The target is a phosphohydrolase from Pseudomonadota.

Target sequence: MPDIEETKEWVGLLHAGQVDKTGAPYITHVMGVYERLCRLFPEAGIDVRLAALLHDTVEDCDISPDDLRARGYSENTIAIVEAVTIDPSDGFTYQQRMENLAATGPLAAVQVKVCDLMDNSDPVRLAKLPPERAQSLAKRYQRALEVMRKRLSRG

Starting binder sequence: MSFEKFSPEAQARLKELMEKLPPGGFEGVDFSEYSQEELEALVAALKLIVIRLEIWDLYMERYKVEPPEGFKELLQAYRDSLERAEKELERRKQ

Here is the predicted structure of the unmutated complex.
Amino acid sequence: MPDIEETKEWVGLLHAGQVDKTGAPYITHVMGVYERLCRLFPEAGIDVRLAALLHDTVEDCDISPDDLRARGYSENTIAIVEAVTIDPSDGFTYQQRMENLAATGPLAAVQVKVCDLMDNSDPVRLAKLPPERAQSLAKRYQRALEVMRKRLSRG
Amino acid sequence: MSFEKFSPEAQARLKELMEKLPPGGFEGVDFSEYSQEELEALVAALKLIVIRLEIWDLYMERYKVEPPEGFKELLQAYRDSLERAEKELERRKQ
């Protein structure tokens, strides 16, 4: 099974050249999600920490769950990544996807998604966008964070 | 140790965030003077600030970590400012 440092190196290669909405290297977001998971959920085990690093690989990098399996990641890690992966063909709105994850997803997937949302909603990052776009994203992320917080309160 | 508690580094990052937010939130600001667009933008920003602080609060309580001095007061100040801003939006609809 790949360890944290091997996984950091690999996701750095997979996301090479990818940029976020502000033009910053996408690996910065990936590392931010991982770092937030470690700080906000210190009890999170290795599988959850690995999933935080891997959380956008299936969605963004032409990586399949079978590719993760072949590289040696556990079924638990793969399940968490799958739970946070958006399927654009599912017909749901963004908010419906967040509500579905909060309602029925594994706790570990909710923890990874909260960290994803906290990084995406960083006021410094949003301040780099045109004001109307920043306001729209702030509303989106606030609504998503609220349903995740409610799920985290239940356990 | 197989289980990490809420770390001193995480606490330091929260303190840095708190120092960047105006103390008292928007206490004393007259929201009736804001344009509709300014007020809507402010409400969206306040909601985001509040939920982010509430997530920190949730995890400090769960791990029985004492919040940094002034944290509870800061969270309450932003909740109060959000409530006042939302009341002004509701007043404008009447």
């Amino acid at each position: 099974m790949p360890d944290i440092e091997e996984t950091k190196e690999w996701v750095g290669l997979l996301h090479a050249g990818q940029v976020d909405k502000t033009g910053a290297p996408y690996i910065t977001h990936v590392m931010g999600v991982y770092e937030r998971l470690c700080r906000l959920f210190p009890e999170a085990g290795i599988d959850v920490r690995l999933a935080a690093l891997l959380h956008d690989t299936v969605e963004d990098c032409d990586i399949s769950p079978d590719d993760l399996r072949a590289r040696g990641y556990s079924e638990n890690t793969i399940a968490i990544v799958e739970a946070v992966t958006i399927d654009p063909s599912d017909g749901f709105t963004y908010q419906q996807r967040m509500e579905n994850l909060a309602a029925t997803g594994p706790l570990a997937a909710v923890q990874v998604k909260v960290c994803d949302l906290m990084d995406n909603s960083d006021p410094v990052r949003l301040a780099k966008l045109p004001p109307e776009r920043a306001q729209s994203l702030a509303k989106r992320y606030q609504r998503a964070l609220e349903v995740m917080r409610k799920r985290l309160s239940r356990g | 140790m197989s289980f990490e508690k809420f770390s001193p580094e995480a606490q330091a990052r929260l303190k840095e965030l708190m120092e960047k937010l105006p103390p008292g939130g928007f206490e004393g600001v007259d929201f009736s003077e804001y344009s509709q667009e300014e007020l809507e933008a402010l409400v969206a920003a306040l909601k985001l600030i509040v939920i982010r602080l509430e997530i920190w609060d949730l995890y400090m309580e769960r791990y029985k970590v004492e919040p940094p001095e002034g944290f509870k007061e800061l969270l309450q100040a932003y909740r109060d400012s959000l409530e006042r801003a939302e009341k002004e939006l509701e007043r404008r609809k009447q």

All structures and binding effects described here are computed, not measured.

The first variant changes the binder's E to S at position 40 and L to F at position 48. In the starting design, our initial reference, E40 grazes target Q135, and L48 nestles against target S121, A138 and Q142. These changes are predicted to hurt binding badly. The model finds no reliable placement for the binder. The ring may be too bulky for the leucine's site, though either change could be responsible.

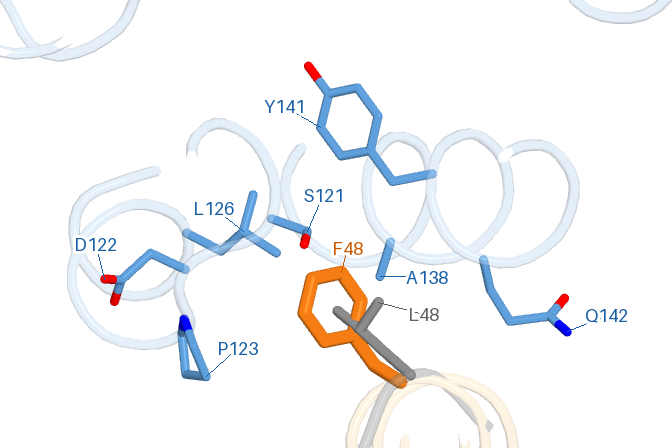
L to F at position 48, overlaid on the reference pose near target S121, A138 and Q142, with the old side chain gray, the new one orange and target residues blue. Here and below, any dashes link polar atoms that lie close in one sampled model; the text goes by what most predictions agree on, which may be fewer bonds.

Next come E to F at position 54, I to L at 55 and R to H at 62. Binder E54 forms a salt bridge with target R149, I55 rests on target L145 and R149, and R62 hydrogen-bonds to the backbone of target L152. The way I read the prediction, this is a large loss for binding. No dependable pose emerges, perhaps because three contacts along one helix are disturbed at once.

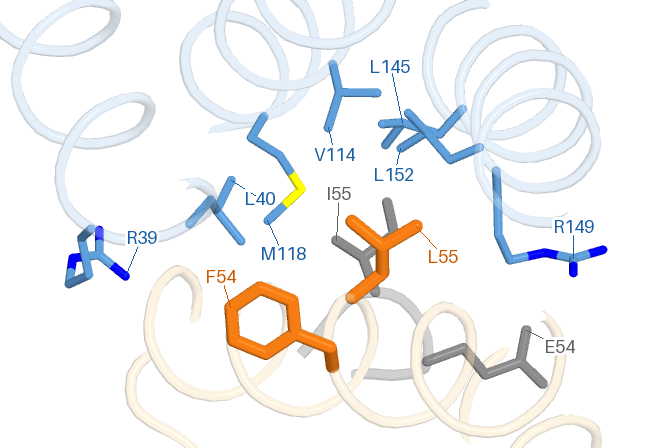
I to L at 55 and E to F at 54, with target M118, L145, R149 and L152.

Another variant makes E to Y at position 4 and I to Y at 51. Binder E4 only brushes target P42, whereas I51 lies among target Q142, L145, E146 and R149. The predicted affinity trails that of the reference by far. The pose is uncertain. Crowding at the enclosed position 51 is a plausible cause, but it is not tested alone.

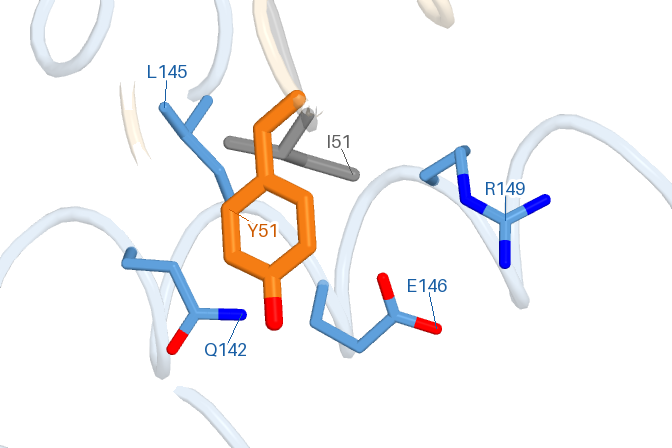
I to Y at 51, overlaid on the reference pose near target Q142, L145, E146 and R149.

Now take L to K at position 48, R to F at 52 and W to Q at 56. Beside binder L48, R52 leans on target M118 and hydrogen-bonds to its backbone and to target S121, while W56 covers target L40. Binding-wise, the variant is predicted to be severely impaired. It has no trustworthy pose. Two hydrophobic contacts turn polar and a hydrogen-bond donor disappears, any of which could contribute.

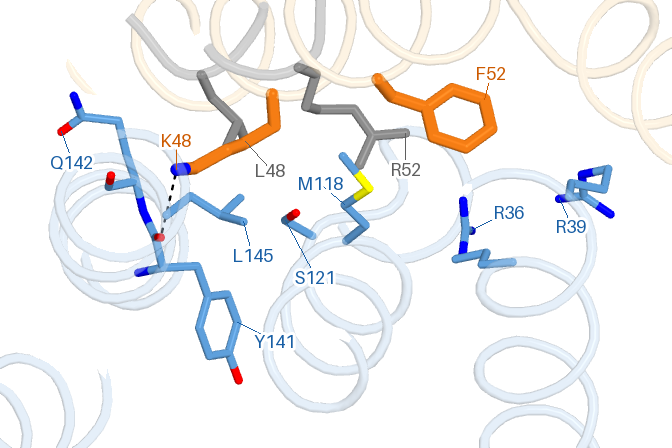
L to K at 48 and R to F at 52, with target M118, S121 and Q142.

The next pair is E to I at position 4, by target P42, and R to M at 52, where the binder's arginine makes its hydrogen bonds close to the like-charged target R36. Interaction with the target is expected to be essentially unaffected. Binder I4 settles against target P42 and E43, and M52 against target M118 and S121. Added packing and relief of repulsion may offset the lost hydrogen bonds. The reference stays.

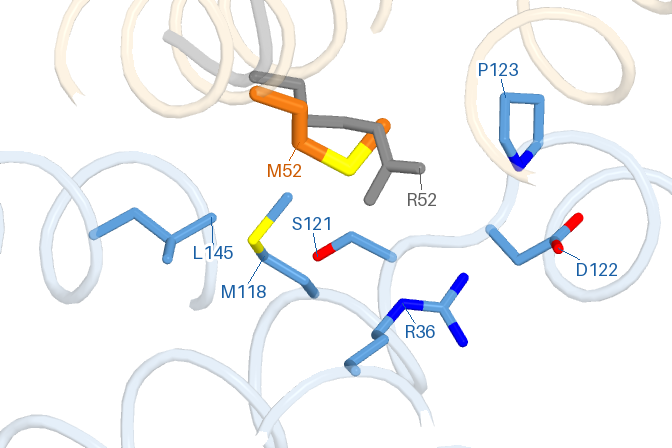
R to M at 52, with target R36, M118 and S121.

A single change follows, A to E at position 45, where the binder has no persistent contact with the target. The change is predicted to hurt binding greatly. The binder can no longer be placed with confidence, and the contacts do not explain why.

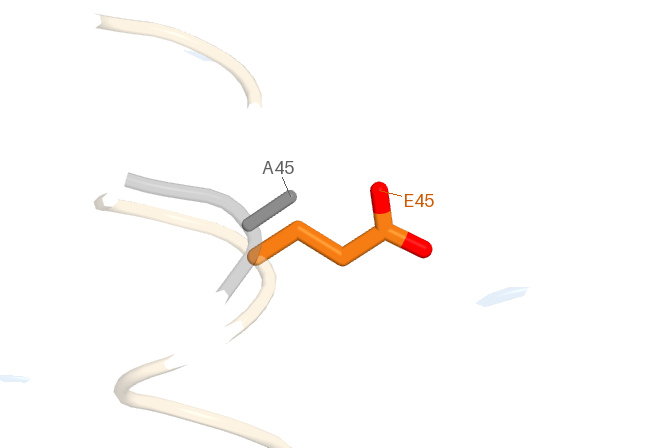
A to E at 45, with no target residue close enough to draw.

Consider A to E at position 41 with L to A at 48. Binder A41 skims target Q135, and L48 sits against target S121, A138 and Q142. As I see the modelling, this is a heavy loss for binding. No convincing pose is found. Alanine may leave the site underfilled, although the new charge at 41 could also matter.

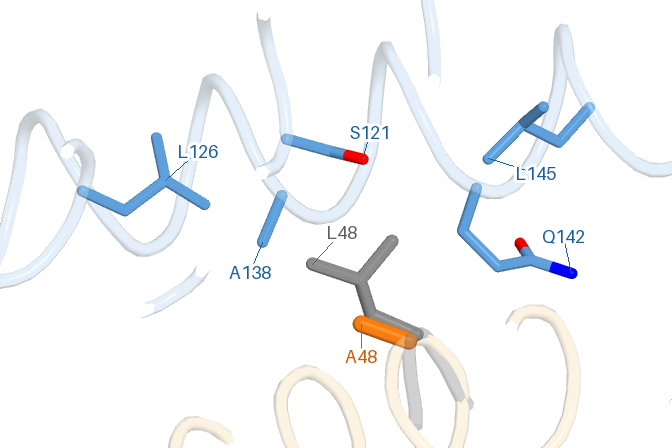
L to A at 48, overlaid on the reference pose near target S121, A138 and Q142.

L to Q at position 48 alters those same leucine contacts with nothing else changed. The computed affinity falls below that of the reference. The pose is again unreliable. Glutamine is near leucine in size but polar, which suggests that this site prefers a hydrophobic side chain.

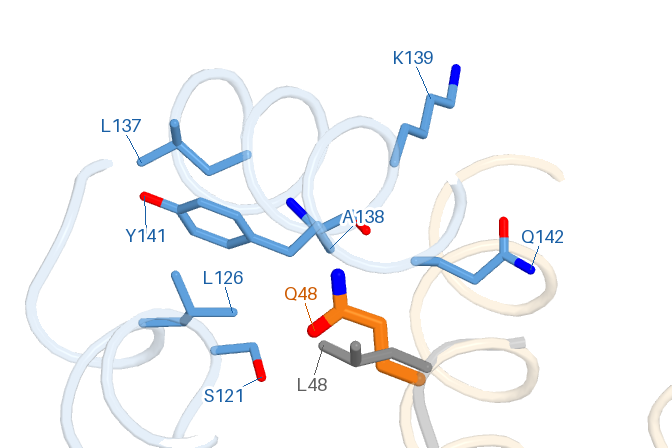
L to Q at 48, overlaid on the reference pose near target S121, A138, Y141 and Q142.

Toward the binder's N-terminus come K to E at position 5 and R to E at 13. K5 lightly touches target P42, and R13, in the first helix, has no lasting target contact. In predicted binding, the variant is greatly improved. E5 makes no steady contact, but E13 forms salt bridges with target R36 and R39. Offering an acid to two arginines is the likeliest reason. Both changes enter the reference.

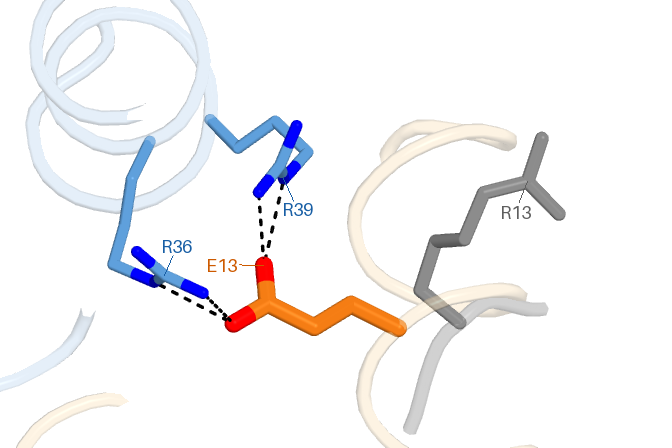
R to E at 13, with target R36 and R39.

On this background come E to K at position 9, L to F at 48 and Y to E at 59. Binder E9 lies against target R39, L48 occupies its usual site, and Y59 now rests on target L40. Interaction is predicted to be strongly disfavoured. No credible pose remains. Each change is suspect: lysine beside an arginine, a bulky ring at 48, and a charge against a leucine.

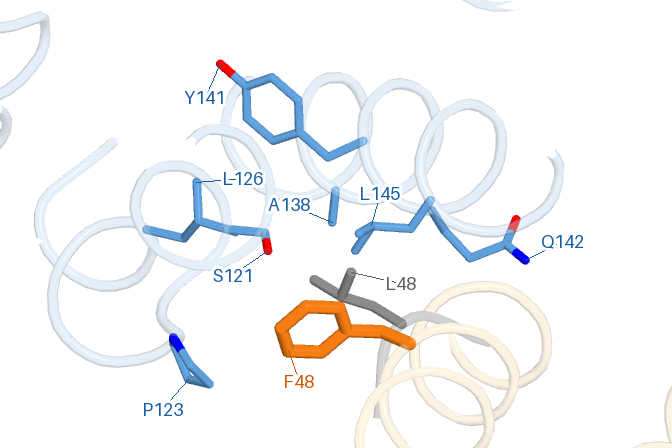
L to F at 48, with target S121, A138, Y141 and Q142.

The following variant has E to T at position 13, A to V at 41 and I to V at 55. Binder E13 pairs with target R36 and R39, A41 grazes target Q135, and I55 contacts target M118 and R149. The changes hurt modelled binding severely. The pose is undetermined. Threonine cannot form salt bridges and valine offers less surface than isoleucine, but their effects cannot be separated here.

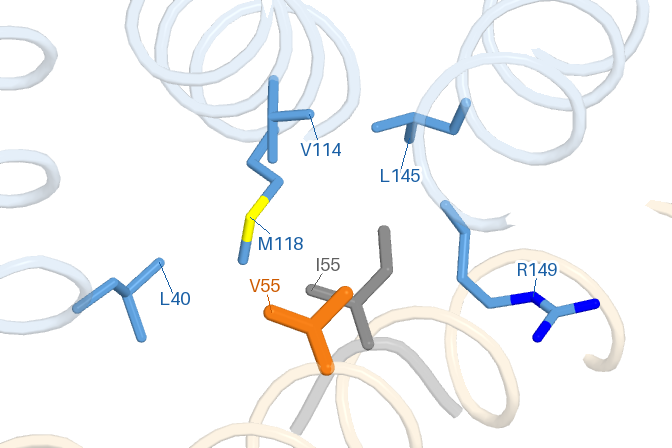
I to V at 55, with target M118, L145 and R149.

E to D at position 9 shortens the binder side chain lying against target R39. I read the prediction as a non-event for binding. D9 keeps both the contact and the charge, so length seems to matter little. The reference keeps E9.

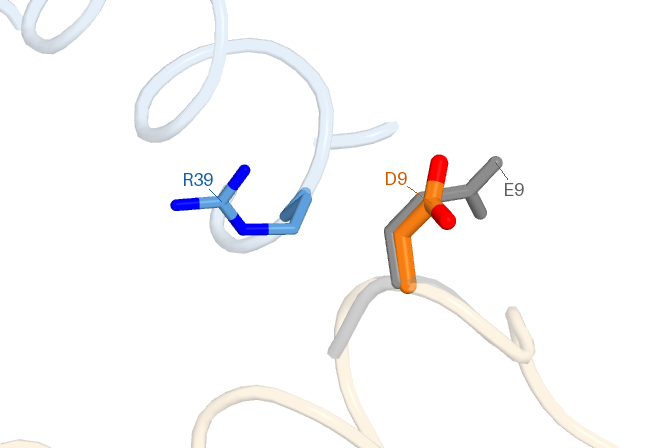
E to D at 9, with target R39.

Y to L at position 59 replaces the binder ring that rests on target L40. The predicted affinity far exceeds that of the reference. L59 contacts both target L40 and F41, and binder Y63 gains a hydrogen bond to the backbone of target L40. The smaller leucine probably fits this hydrophobic patch better and lets its neighbour settle in. The change is carried forward.

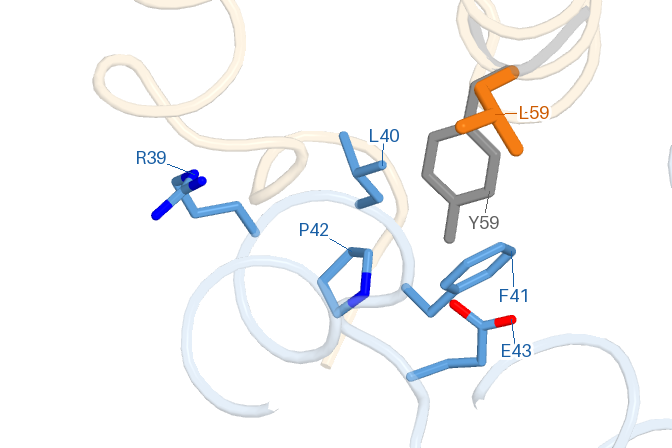
Y to L at 59, with target L40, F41 and P42.

Next are E to R at position 13, R to Q at 52 and E to K at 54. Binder E13 bridges target R36 and R39, R52 hydrogen-bonds to target M118 and S121, and E54 now only brushes target R149. Binding-wise, the model shows this variant much impaired. R13 faces two like charges, Q52 makes only glancing contacts, and K54 stays at the fringe of target R149. Repulsion and looser packing probably add up.

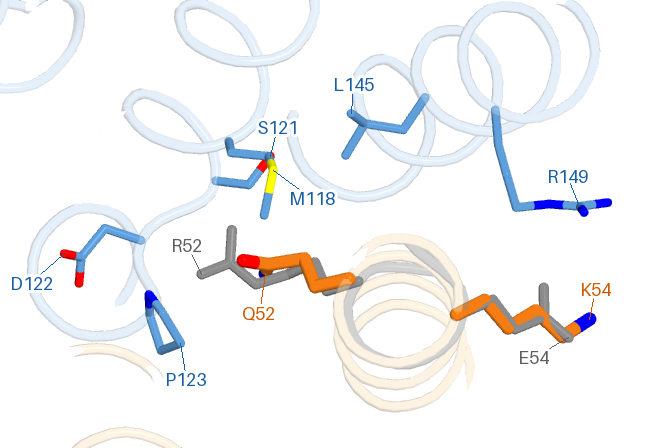
R to Q at 52 and E to K at 54, with target M118, S121 and R149.

Then come M to F at position 1, L to Q at 48 and L to V at 58. Binder M1 has no regular target contact, L48 lies on target S121, A138 and Q142, and L58 on target L152 and S153. Interaction is expected to be heavily disfavoured. F1 stays clear of the target, Q48 hydrogen-bonds to the backbone of target A138, and binder V58 and E54 engage target R149. However, Q48 loses target S121, binder A44 loses target K139, and binder I55 loses target L145. The new polar contacts apparently cannot repay that packing.

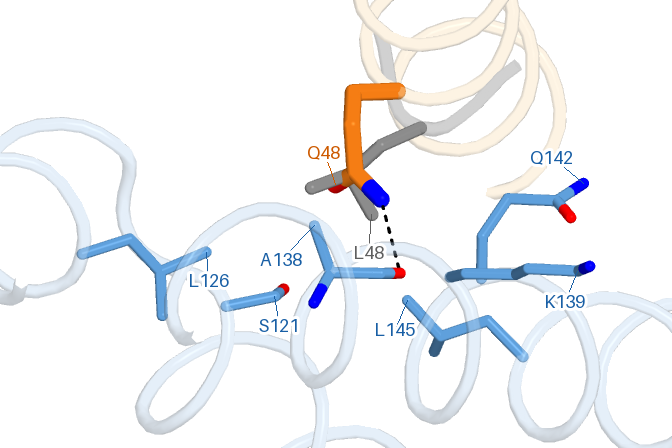
L to Q at 48, with target S121, A138, K139 and Q142.

E to R at position 13, on its own, restores the binder's starting residue in place of the acid paired with target R36 and R39. The change is predicted to hurt binding. R13 lies against target R39, but repulsion replaces both salt bridges. This isolates position 13 and supports charge pairing as a source of the earlier gain.

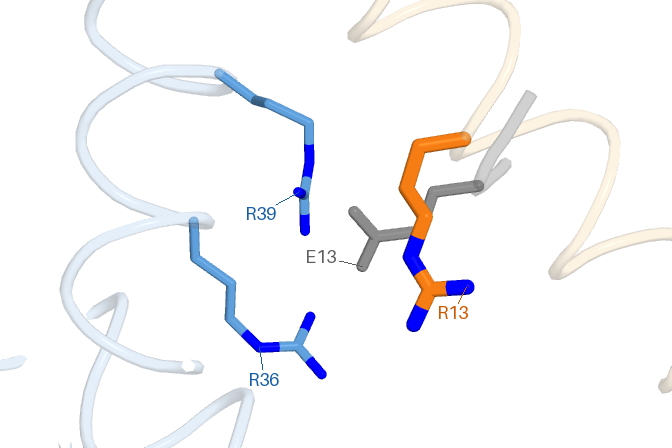
E to R at 13, with target R36 and R39.

Now try L to Q at position 17, M to L at 60 and R to L at 62. Binder L17 and M60 make no steady target contact, while R62 here forms a salt bridge with target E43. To my eye, the prediction is a gain for binding. Q17 and L60 remain off the interface, and L62 just reaches target L152. Binder E54 gains a backbone hydrogen bond with target R149, and binder R52 is no longer close to target R36. A small shift in seating may be responsible, but no single change can be credited. All three are kept.

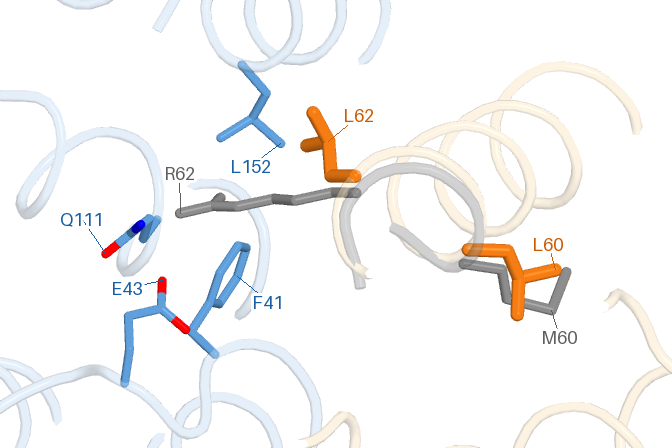
R to L at 62 and M to L at 60, with target F41, E43 and L152.

This variant is the best overall, with a confidently modelled interface and predicted binding far better than the start. It carries E5, E13, Q17, L59, L60 and L62.

Final binder sequence: MSFEEFSPEAQAELKEQMEKLPPGGFEGVDFSEYSQEELEALVAALKLIVIRLEIWDLLLELYKVEPPEGFKELLQAYRDSLERAEKELERRKQ

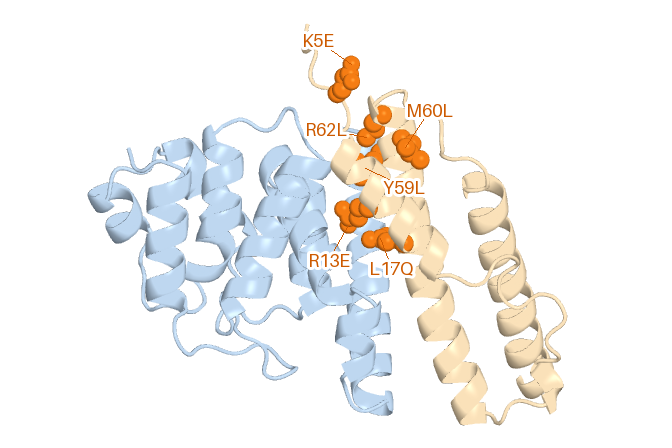
The final complex, with the target pale blue, the binder pale orange and side chains that differ from the start as orange spheres.

The predictions favour a binder whose second helix lays medium-sized aliphatic side chains along the target: L48 against S121, A138, Y141 and Q142, I51 and I55 against L145 and R149, and L58 against L152. The patch at target L40 and F41 prefers leucine to tyrosine at binder position 59, flanked by W56 and the hydrogen-bonding Y63. Target R36 and R39 call for an acid at binder position 13, while either acid serves at 9. Binder R52 hydrogen-bonds to target M118 and S121, although methionine is tolerated there alongside I4.

The predictions argue against arginine at binder position 13, glutamine at 48 and glutamate at 45. Every variant that replaces L48, I51 or I55 fares worse, so these are best retained, bearing in mind that most of those variants carry other changes too.